The target is a HEPN domain protein from Bacteria, and the binder is a 63-residue minibinder.

Target sequence: METKAAAEWFKQAAYDIKSAETLFLKKQYIHCVFFCHLALEKTLKGIYVKKKGELPARTHNLLYFVEKLELKPEKEMDDFLTDLNSMSIPTRYPDSLAKMAKVFTRKRTKEMLDKSKGALKWAESLI

Starting binder, the first template: MKKEFTFDELIDIYLELLEMVKNGASEEEVQAKVKEYMDKTDSDFQKNRLETFGYIMDMEINQ

Predicted structure:
């Protein structure tokens, strides 16, 4: 039974989104987005464990879990998950830290944080 | 004596690690600090949190 393991994923995700909110208030905008991604990743992994009864793949790819769980997010949610997935995967950025800092303004980061909370509520409805 | 960090203490640790990286800390220095904090708690949950912080900092250093 993987129910206890799923609960640990969800507990970690809750800490991640709270960390994202706190880092936003401390003006650590890129790190806010990193924790938003981690929160959604761990939530999807928890759902995977609960529904499939096996360990989730070691991936940071949110869309992998959307596919494997046969989730049907509406277009706006699907677009957001795609955007978050593409922005926060660390392996993409050989010259990009300074560029990323300019992209992650307060306004844009707040939009990402708010949408991440919405995505978490959507994911919670699937439990 | 072992402890359970508060949420705010864990955030302060994250910010300490981030400041170390901004000041040029190596992966070895960051991992040593992470281990120092991990040794202060018996909580597997908090050890996992601290390991995640170290992983994020290693990615920042290697970028």
């Amino acid at each position: 039974m993987e129910t206890k393991a799923a609960a640990e994923w969800f507990k970690q995700a809750a800490y991640d989104i709270k960390s994202a909110e706190t880092l936003f208030l401390k003006k650590q905008y890129i790190h806010c987005v990193f924790f938003c991604h981690l929160a959604l990743e761990k939530t999807l992994k928890g759902i995977y464990v609960k529904k499939k009864g096996e360990l989730p793949a070691r991936t940071h790819n949110l869309l992998y879990f959307v596919e494997k769980l046969e989730l049907k997010p509406e277009k706006e949610m699907d677009d957001f998950l795609t955007d978050l997935n593409s922005m926060s995967i660390p392996t993409r950025y050989p010259d990009s830290l300074a560029k990323m800092a300019k992209v992650f303004t307060r306004k844009r980061t707040k939009e990402m944080l708010d949408k991440s909370k919405g995505a978490l509520k959507w994911a919670e409805s699937l439990i | 004596m072992k402890k359970e960090f508060t949420f705010d203490e864990l955030i302060d640790i994250y910010l300490e690690l981030l400041e170390m990286v901004k000041n040029g800390a190596s992966e070895e220095e960051v991992q040593a600090k992470v281990k120092e904090y991990m040794d202060k708690t018996d909580s597997d949950f908090q050890k996992n949190r601290l390991e995640t912080f170290g992983y994020i900092m290693d990615m920042e250093i290697n970028q």

The structures and the changes in binding described here all come from a structure prediction model; nothing was measured in the lab.

The first variant makes one edit in the binder's helix 3, Phe45 to Leu. It is expected to reduce affinity sharply, so the template stays as it is. In the template, Phe45 packs on the target's Lys11, Gln12 and Tyr15, and its backbone hydrogen-bonds to Gln12. With Leu, the model finds no binding arrangement it trusts, so there are no new contacts to read. Leu is also greasy, but it is smaller and lacks the aromatic ring, which may be what this spot misses.

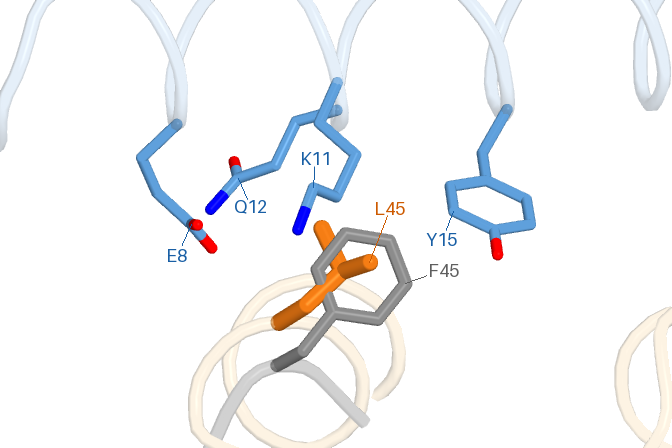
Phe45 to Leu, with the old side chain in gray, the new one in orange and the target's Glu8, Lys11, Gln12 and Tyr15 in blue. Only one of the repeated predictions is pictured each time, with dashes for its possible hydrogen bonds; the description keeps to bonds found in a majority of the models.

The next variant combines Phe7 to Ala in helix 1 with Ile56 to Leu and Glu60 to Asp in helix 3. It comes out far behind the template, which is kept. Phe7 packs on the target's Tyr15, Lys18, Ser19 and Thr22; Ala7 reaches only Tyr15. Leu56 packs on Phe34 instead of Phe35, and Asp60 gains a hydrogen bond to His31. The whole binder shifts, and Phe45 loses Lys11 and Tyr15. New salt bridges, from Glu4 to Lys11 and Asp8 to Lys18, do not make up for this in the prediction. The small Ala probably leaves contact unfilled, but the three edits cannot be separated.

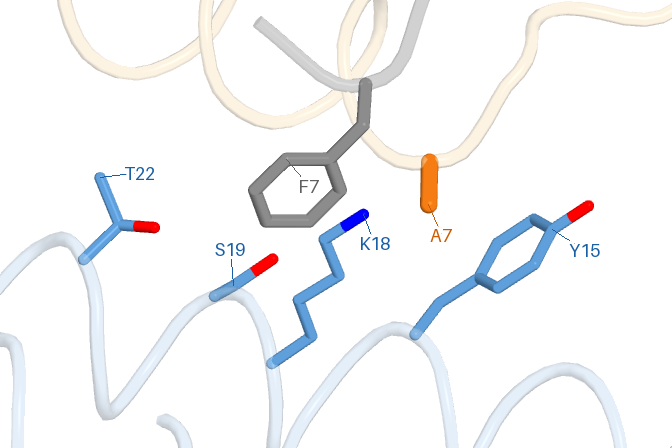
Phe7 to Ala beside the target's Tyr15, Lys18, Ser19 and Thr22.

Arg49 to Thr, in helix 3, is tried alone. The variant is much less likely to bind, by the model, and the template is unchanged. Arg49 has a busy role: it hydrogen-bonds to the target's Gln12 and Ser19, packs on Tyr15 and forms a salt bridge with Asp16, despite having the like-charged Lys42 nearby. Thr gives no confident complex. It is short and uncharged, so it cannot replace the salt bridge, a likely part of the loss.

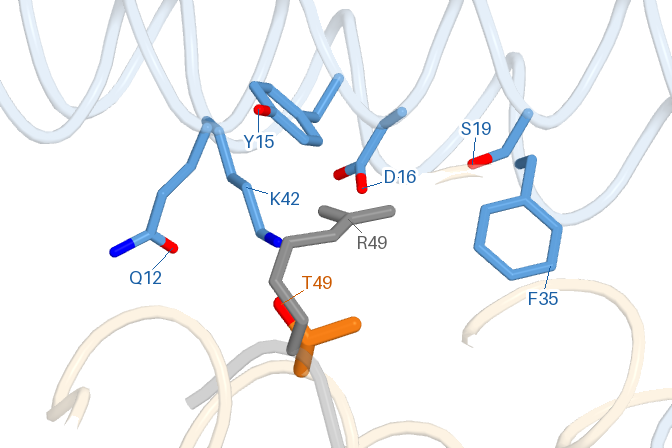
Arg49 to Thr, with the target's Gln12, Tyr15, Asp16, Ser19, Phe35 and Lys42.

In helix 1, Ile11 to Phe swaps one greasy side chain for a larger one. A large predicted loss follows, and the template is retained. Ile11 packs on the target's Ser19, Thr22 and Lys26. The model cannot place the Phe variant with confidence; the likeliest reading is that the bulkier ring does not fit the space Ile fills.

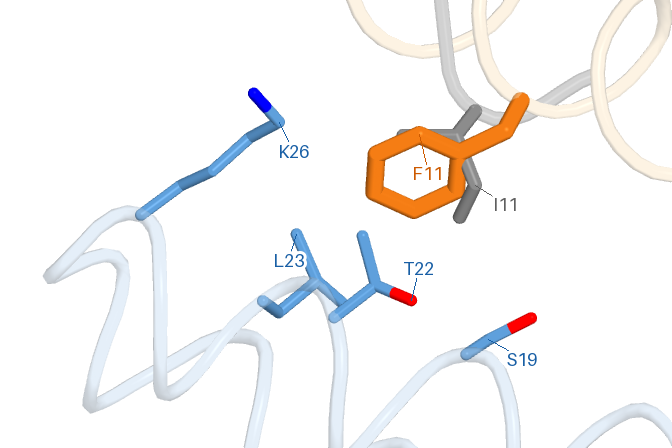
Ile11 to Phe near the target's Ser19, Thr22, Leu23 and Lys26.

Position 45 returns with Phe45 to Asn. Again the variant is expected to be a far weaker binder, and the template stands. The contacts at stake are those with the target's Lys11, Gln12 and Tyr15, and once more no reliable arrangement emerges. Asn is polar as well as smaller, so it offers little to replace the packing of an aromatic ring.

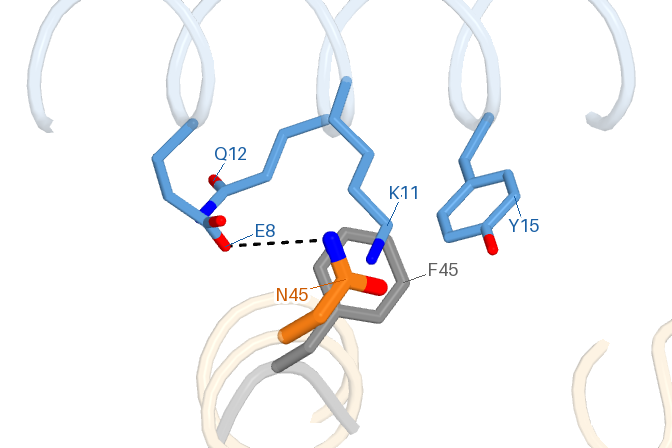
Phe45 to Asn, with the target's Glu8, Lys11, Gln12 and Tyr15.

Thr52 to Asp changes a helix 3 residue that sits only loosely near the target's Leu38 and Lys42. The variant comes out ahead in the prediction and becomes the new template. Asp52 forms a salt bridge with Lys42, while Asn48 now packs on Gln12. Asp52 also lies near the target's Asp16, a like charge that should count against it. The attraction to Lys42 plausibly outweighs that cost.

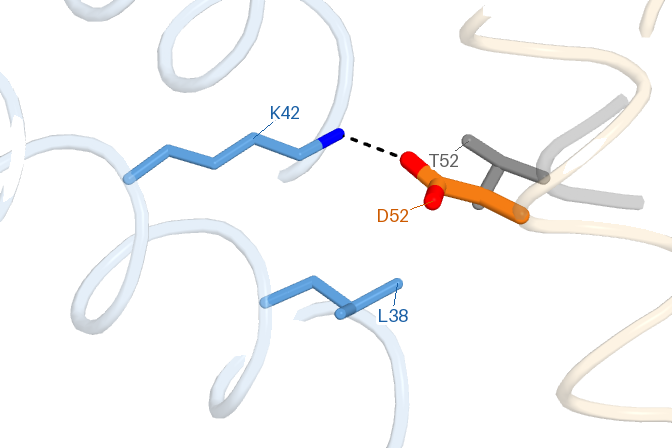
Thr52 to Asp beside the target's Leu38 and Lys42.

Three helix 3 edits come next: Arg49 to Tyr, Phe53 to Leu and Glu60 to Leu. Together they are expected to reduce affinity, and the template is not replaced. Tyr49 packs on the target's Tyr15 and Phe35 and keeps a hydrogen bond to Ser19, but loses Gln12 and the salt bridge with Asp16. Leu53 still packs on Phe35, and Leu60 packs on His31, Phe34 and Leu97. The lost charge pairing at 49 may matter more than the added greasy contact, though the grouping leaves this unproven.

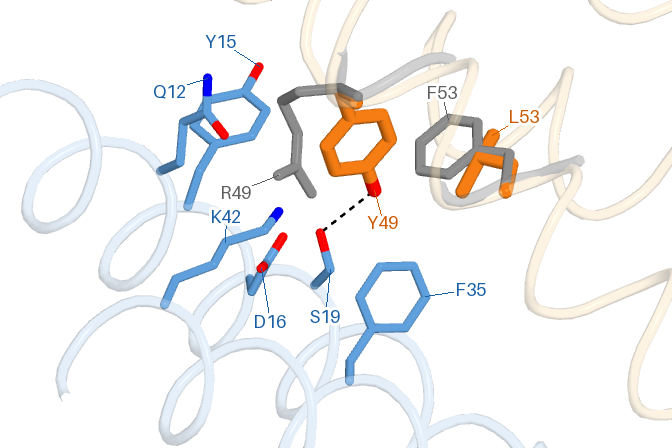
Arg49 to Tyr and Phe53 to Leu, with the target's Gln12, Tyr15, Asp16, Ser19, Phe35 and Lys42.

Another triple edit pairs Lys22 to Glu in helix 1 with Asn48 to Asp and Glu60 to Leu in helix 3. This variant is more likely to bind, by the model, and takes over as the template. Glu22 makes no steady contact with the target. Asp48 forms a salt bridge with the target's Lys4, though it sits near the like-charged Glu8. Leu60 packs on Phe34, where Glu60 had only grazed the surface. The new charge pair and the greasy contact both suit their surroundings, but the gain belongs to the set.

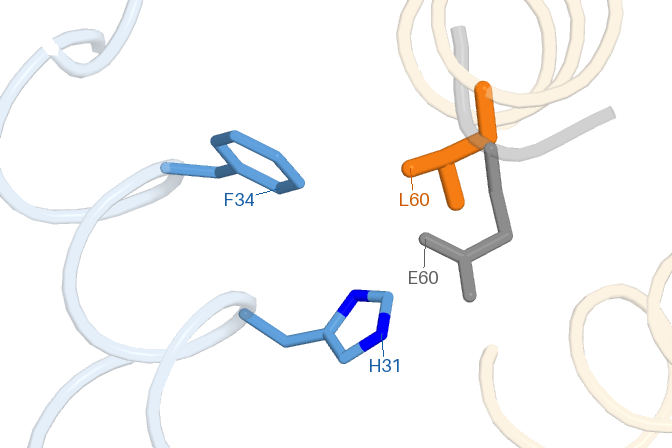
Glu60 to Leu near the target's His31 and Phe34.

Phe7 to His now tests a smaller, more polar ring in helix 1. The prediction is essentially level, so the template remains. His7 still packs on the target's Lys18 and Ser19 and adds a hydrogen bond to Thr22, but gives up Tyr15. Elsewhere, Asp48 gains a hydrogen bond to Gln12, while Arg49 loses its bond to Gln12 and its salt bridge with Asp16. These gains and losses may roughly cancel.

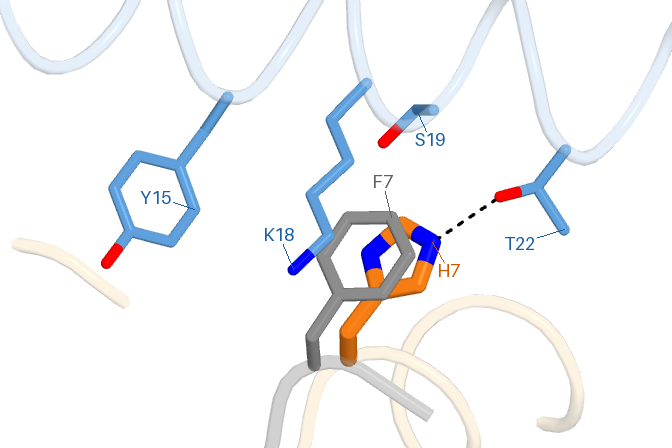
Phe7 to His, with the target's Tyr15, Lys18, Ser19 and Thr22.

Leu18 to Val trims a helix 1 side chain slightly. Predicted affinity hardly moves, and the template is kept. Both residues pack on the target's His31, and nearby Leu15 trades Lys26 for Leu23. Val is still greasy, which probably explains why so little changes.

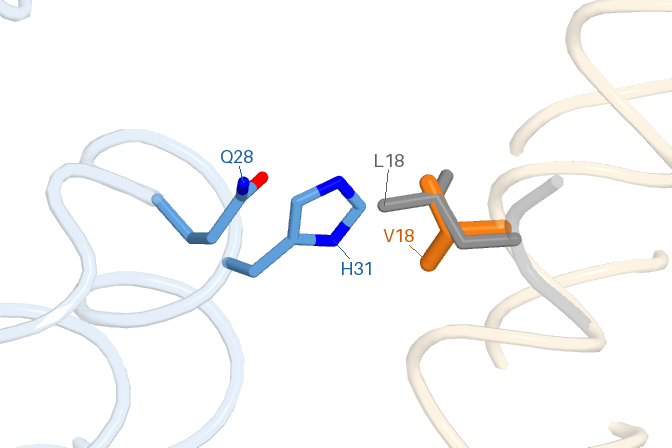
Leu18 to Val beside the target's Gln28 and His31.

Tyr14 to Leu, also in helix 1, removes a ring and its hydroxyl. The variant falls far behind in the prediction, leaving the template in place. Tyr14 packs on the target's Leu23, His31 and Phe35 and hydrogen-bonds to His31. Leu can pack but cannot form that side-chain hydrogen bond, a probable part of why no trustworthy complex appears.

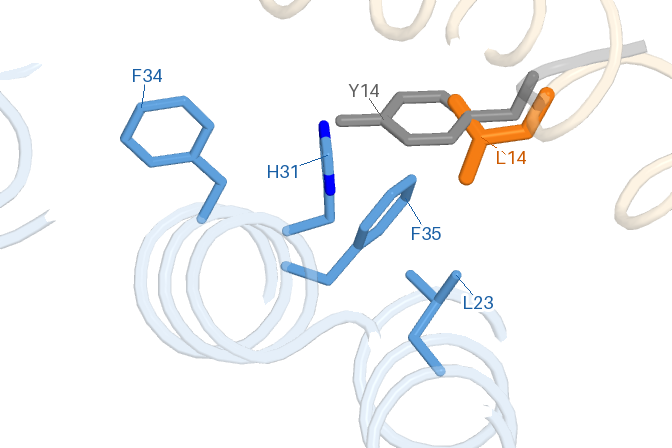
Tyr14 to Leu, with the target's Leu23, His31, Phe34 and Phe35.

The next set is Phe7 to Ser, Arg49 to Ser and Leu60 to Phe. It scarcely changes predicted binding, and the template carries on. Ser7 keeps only Tyr15 on the target, and Ser49 has just a hydrogen bond to Lys42. Phe60, however, packs on Ile30, His31, Phe34 and Leu97. The binder shifts, with Glu4 forming a salt bridge to Lys11. The broader contact at 60 may offset losses at 7 and 49, but the edits are not isolated.

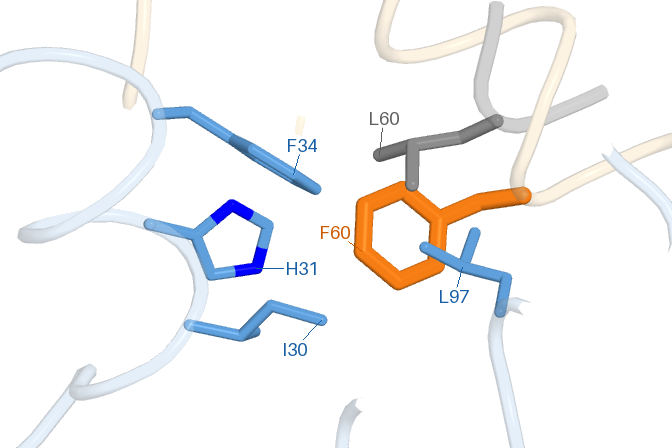
Leu60 to Phe among the target's Ile30, His31, Phe34 and Leu97.

Phe7 to Met and Leu15 to Phe in helix 1 are combined with Asp52 to Glu in helix 3. A severe predicted loss results, and the template holds. Before the edits, Phe7 packs on the target's Tyr15, Lys18, Ser19 and Thr22, Leu15 on Lys26 and Gln28, and Asp52 pairs with Lys42. Afterwards there is no dependable arrangement. Glu keeps the charge of Asp, so charge alone does not explain the result, and the contacts do not show which edit is at fault.

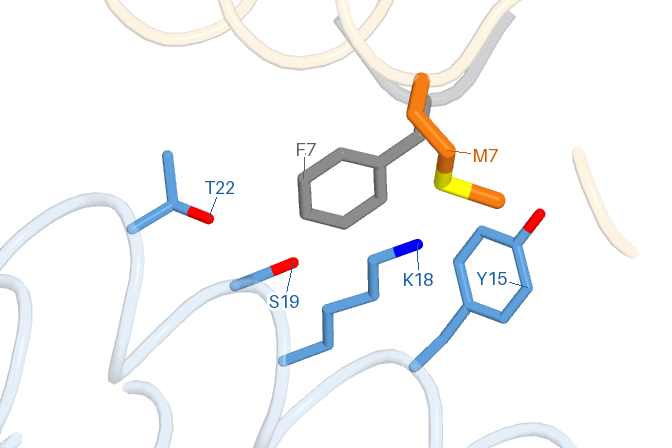
Phe7 to Met, laid onto the earlier design's pose, with the target's Tyr15, Lys18, Ser19 and Thr22.

Ser26 to Thr lies in a binder loop. The model sees practically no difference, and the template is unaltered. Neither side chain has a steady contact with the target, which fits the flat result; the only noted change is that Leu15 loses Gln28.

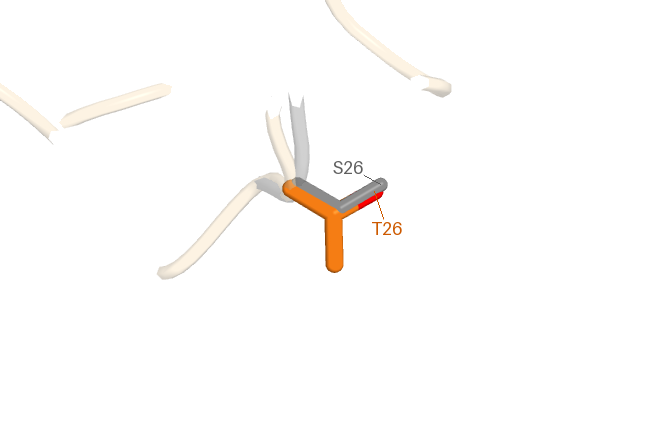
Ser26 to Thr, with no target residue close enough to be drawn.

Phe7 to Tyr, Phe45 to Ile and Leu60 to Phe are made together. The variant is expected to be a much weaker binder, so the template persists. Tyr7 hydrogen-bonds to Thr22 and to the target backbone at Lys18 and Ser19, but no longer packs on Tyr15. Ile45 packs on Glu8, Lys11 and Tyr15 without Phe45's backbone bond to Gln12. Phe60 moves to Leu97 and Met100, and Arg49 loses Gln12. Losing the ring at 45 may contribute, as the other edits there suggest, but this set cannot prove it.

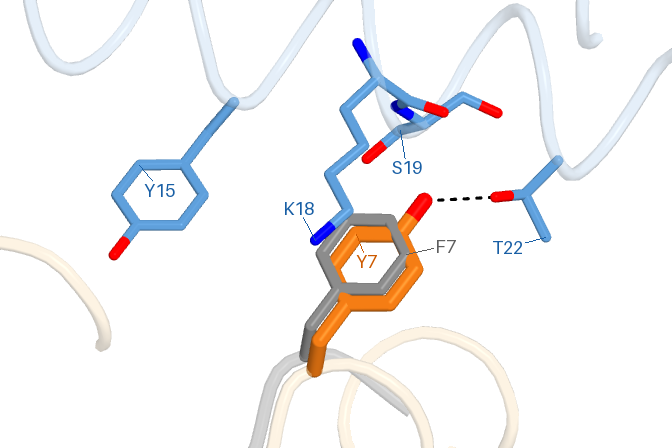
Phe7 to Tyr, with the target's Tyr15, Lys18, Ser19 and Thr22.

Arg49 to Gly strips away the whole side chain. Predicted affinity drops heavily, and the template is not updated. Gly cannot supply the salt bridge to the target's Asp16, the side-chain hydrogen bonds to Gln12 and Ser19 or the packing on Tyr15. No credible complex is found, in keeping with those losses.

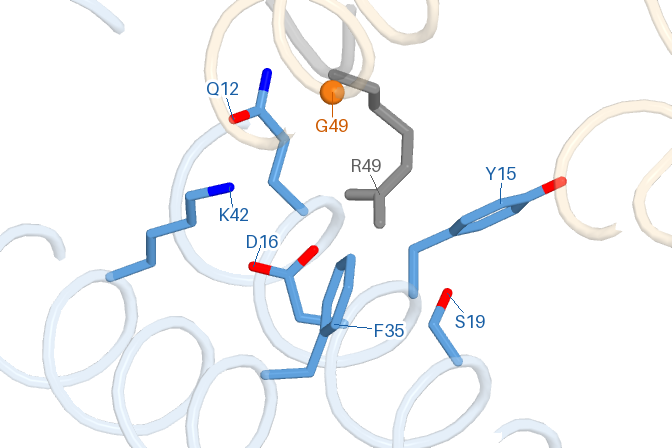
Arg49 to Gly, with the target's Gln12, Tyr15, Asp16, Ser19, Phe35 and Lys42.

The overall best is therefore the template carrying Lys22 to Glu, Asn48 to Asp, Thr52 to Asp and Glu60 to Leu, predicted to bind far more strongly than the start.

Final binder: MKKEFTFDELIDIYLELLEMVENGASEEEVQAKVKEYMDKTDSDFQKDRLEDFGYIMDMLINQ

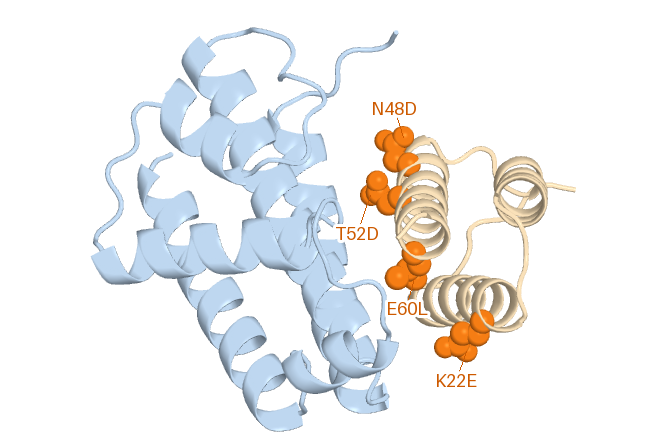
The whole final complex, with the target in pale blue, the binder in pale orange and the side chains that differ from the start as orange spheres.

For this target, the predictions favor a two-helix interface. On helix 1, they favor Ile at 11, where Phe fares badly, and Tyr at 14, where Leu does. Position 18 accepts Leu or Val against His31. Position 7 is more forgiving: Phe and His come out level, and the poor results with Ala, Met and Tyr all came in combinations.

On helix 3, Phe45 is the clearest requirement, since Leu and Asn each fail alone and Ile fares badly in a set. Arg49 is also favored, with Asp16 as its partner: Thr and Gly alone are costly, although Ser held level alongside other edits. Acidic side chains suit the patches near Lys42 and Lys4. Asp52 is supported by a single edit, Asp48 only as part of a set, and both sit near target acids. At 60, a greasy side chain facing Phe34 looks suitable, but it was never tested alone.

What to avoid, by these predictions, is shrinking the ring at 45, removing the charge at 49 without compensation, or adding bulk at 11.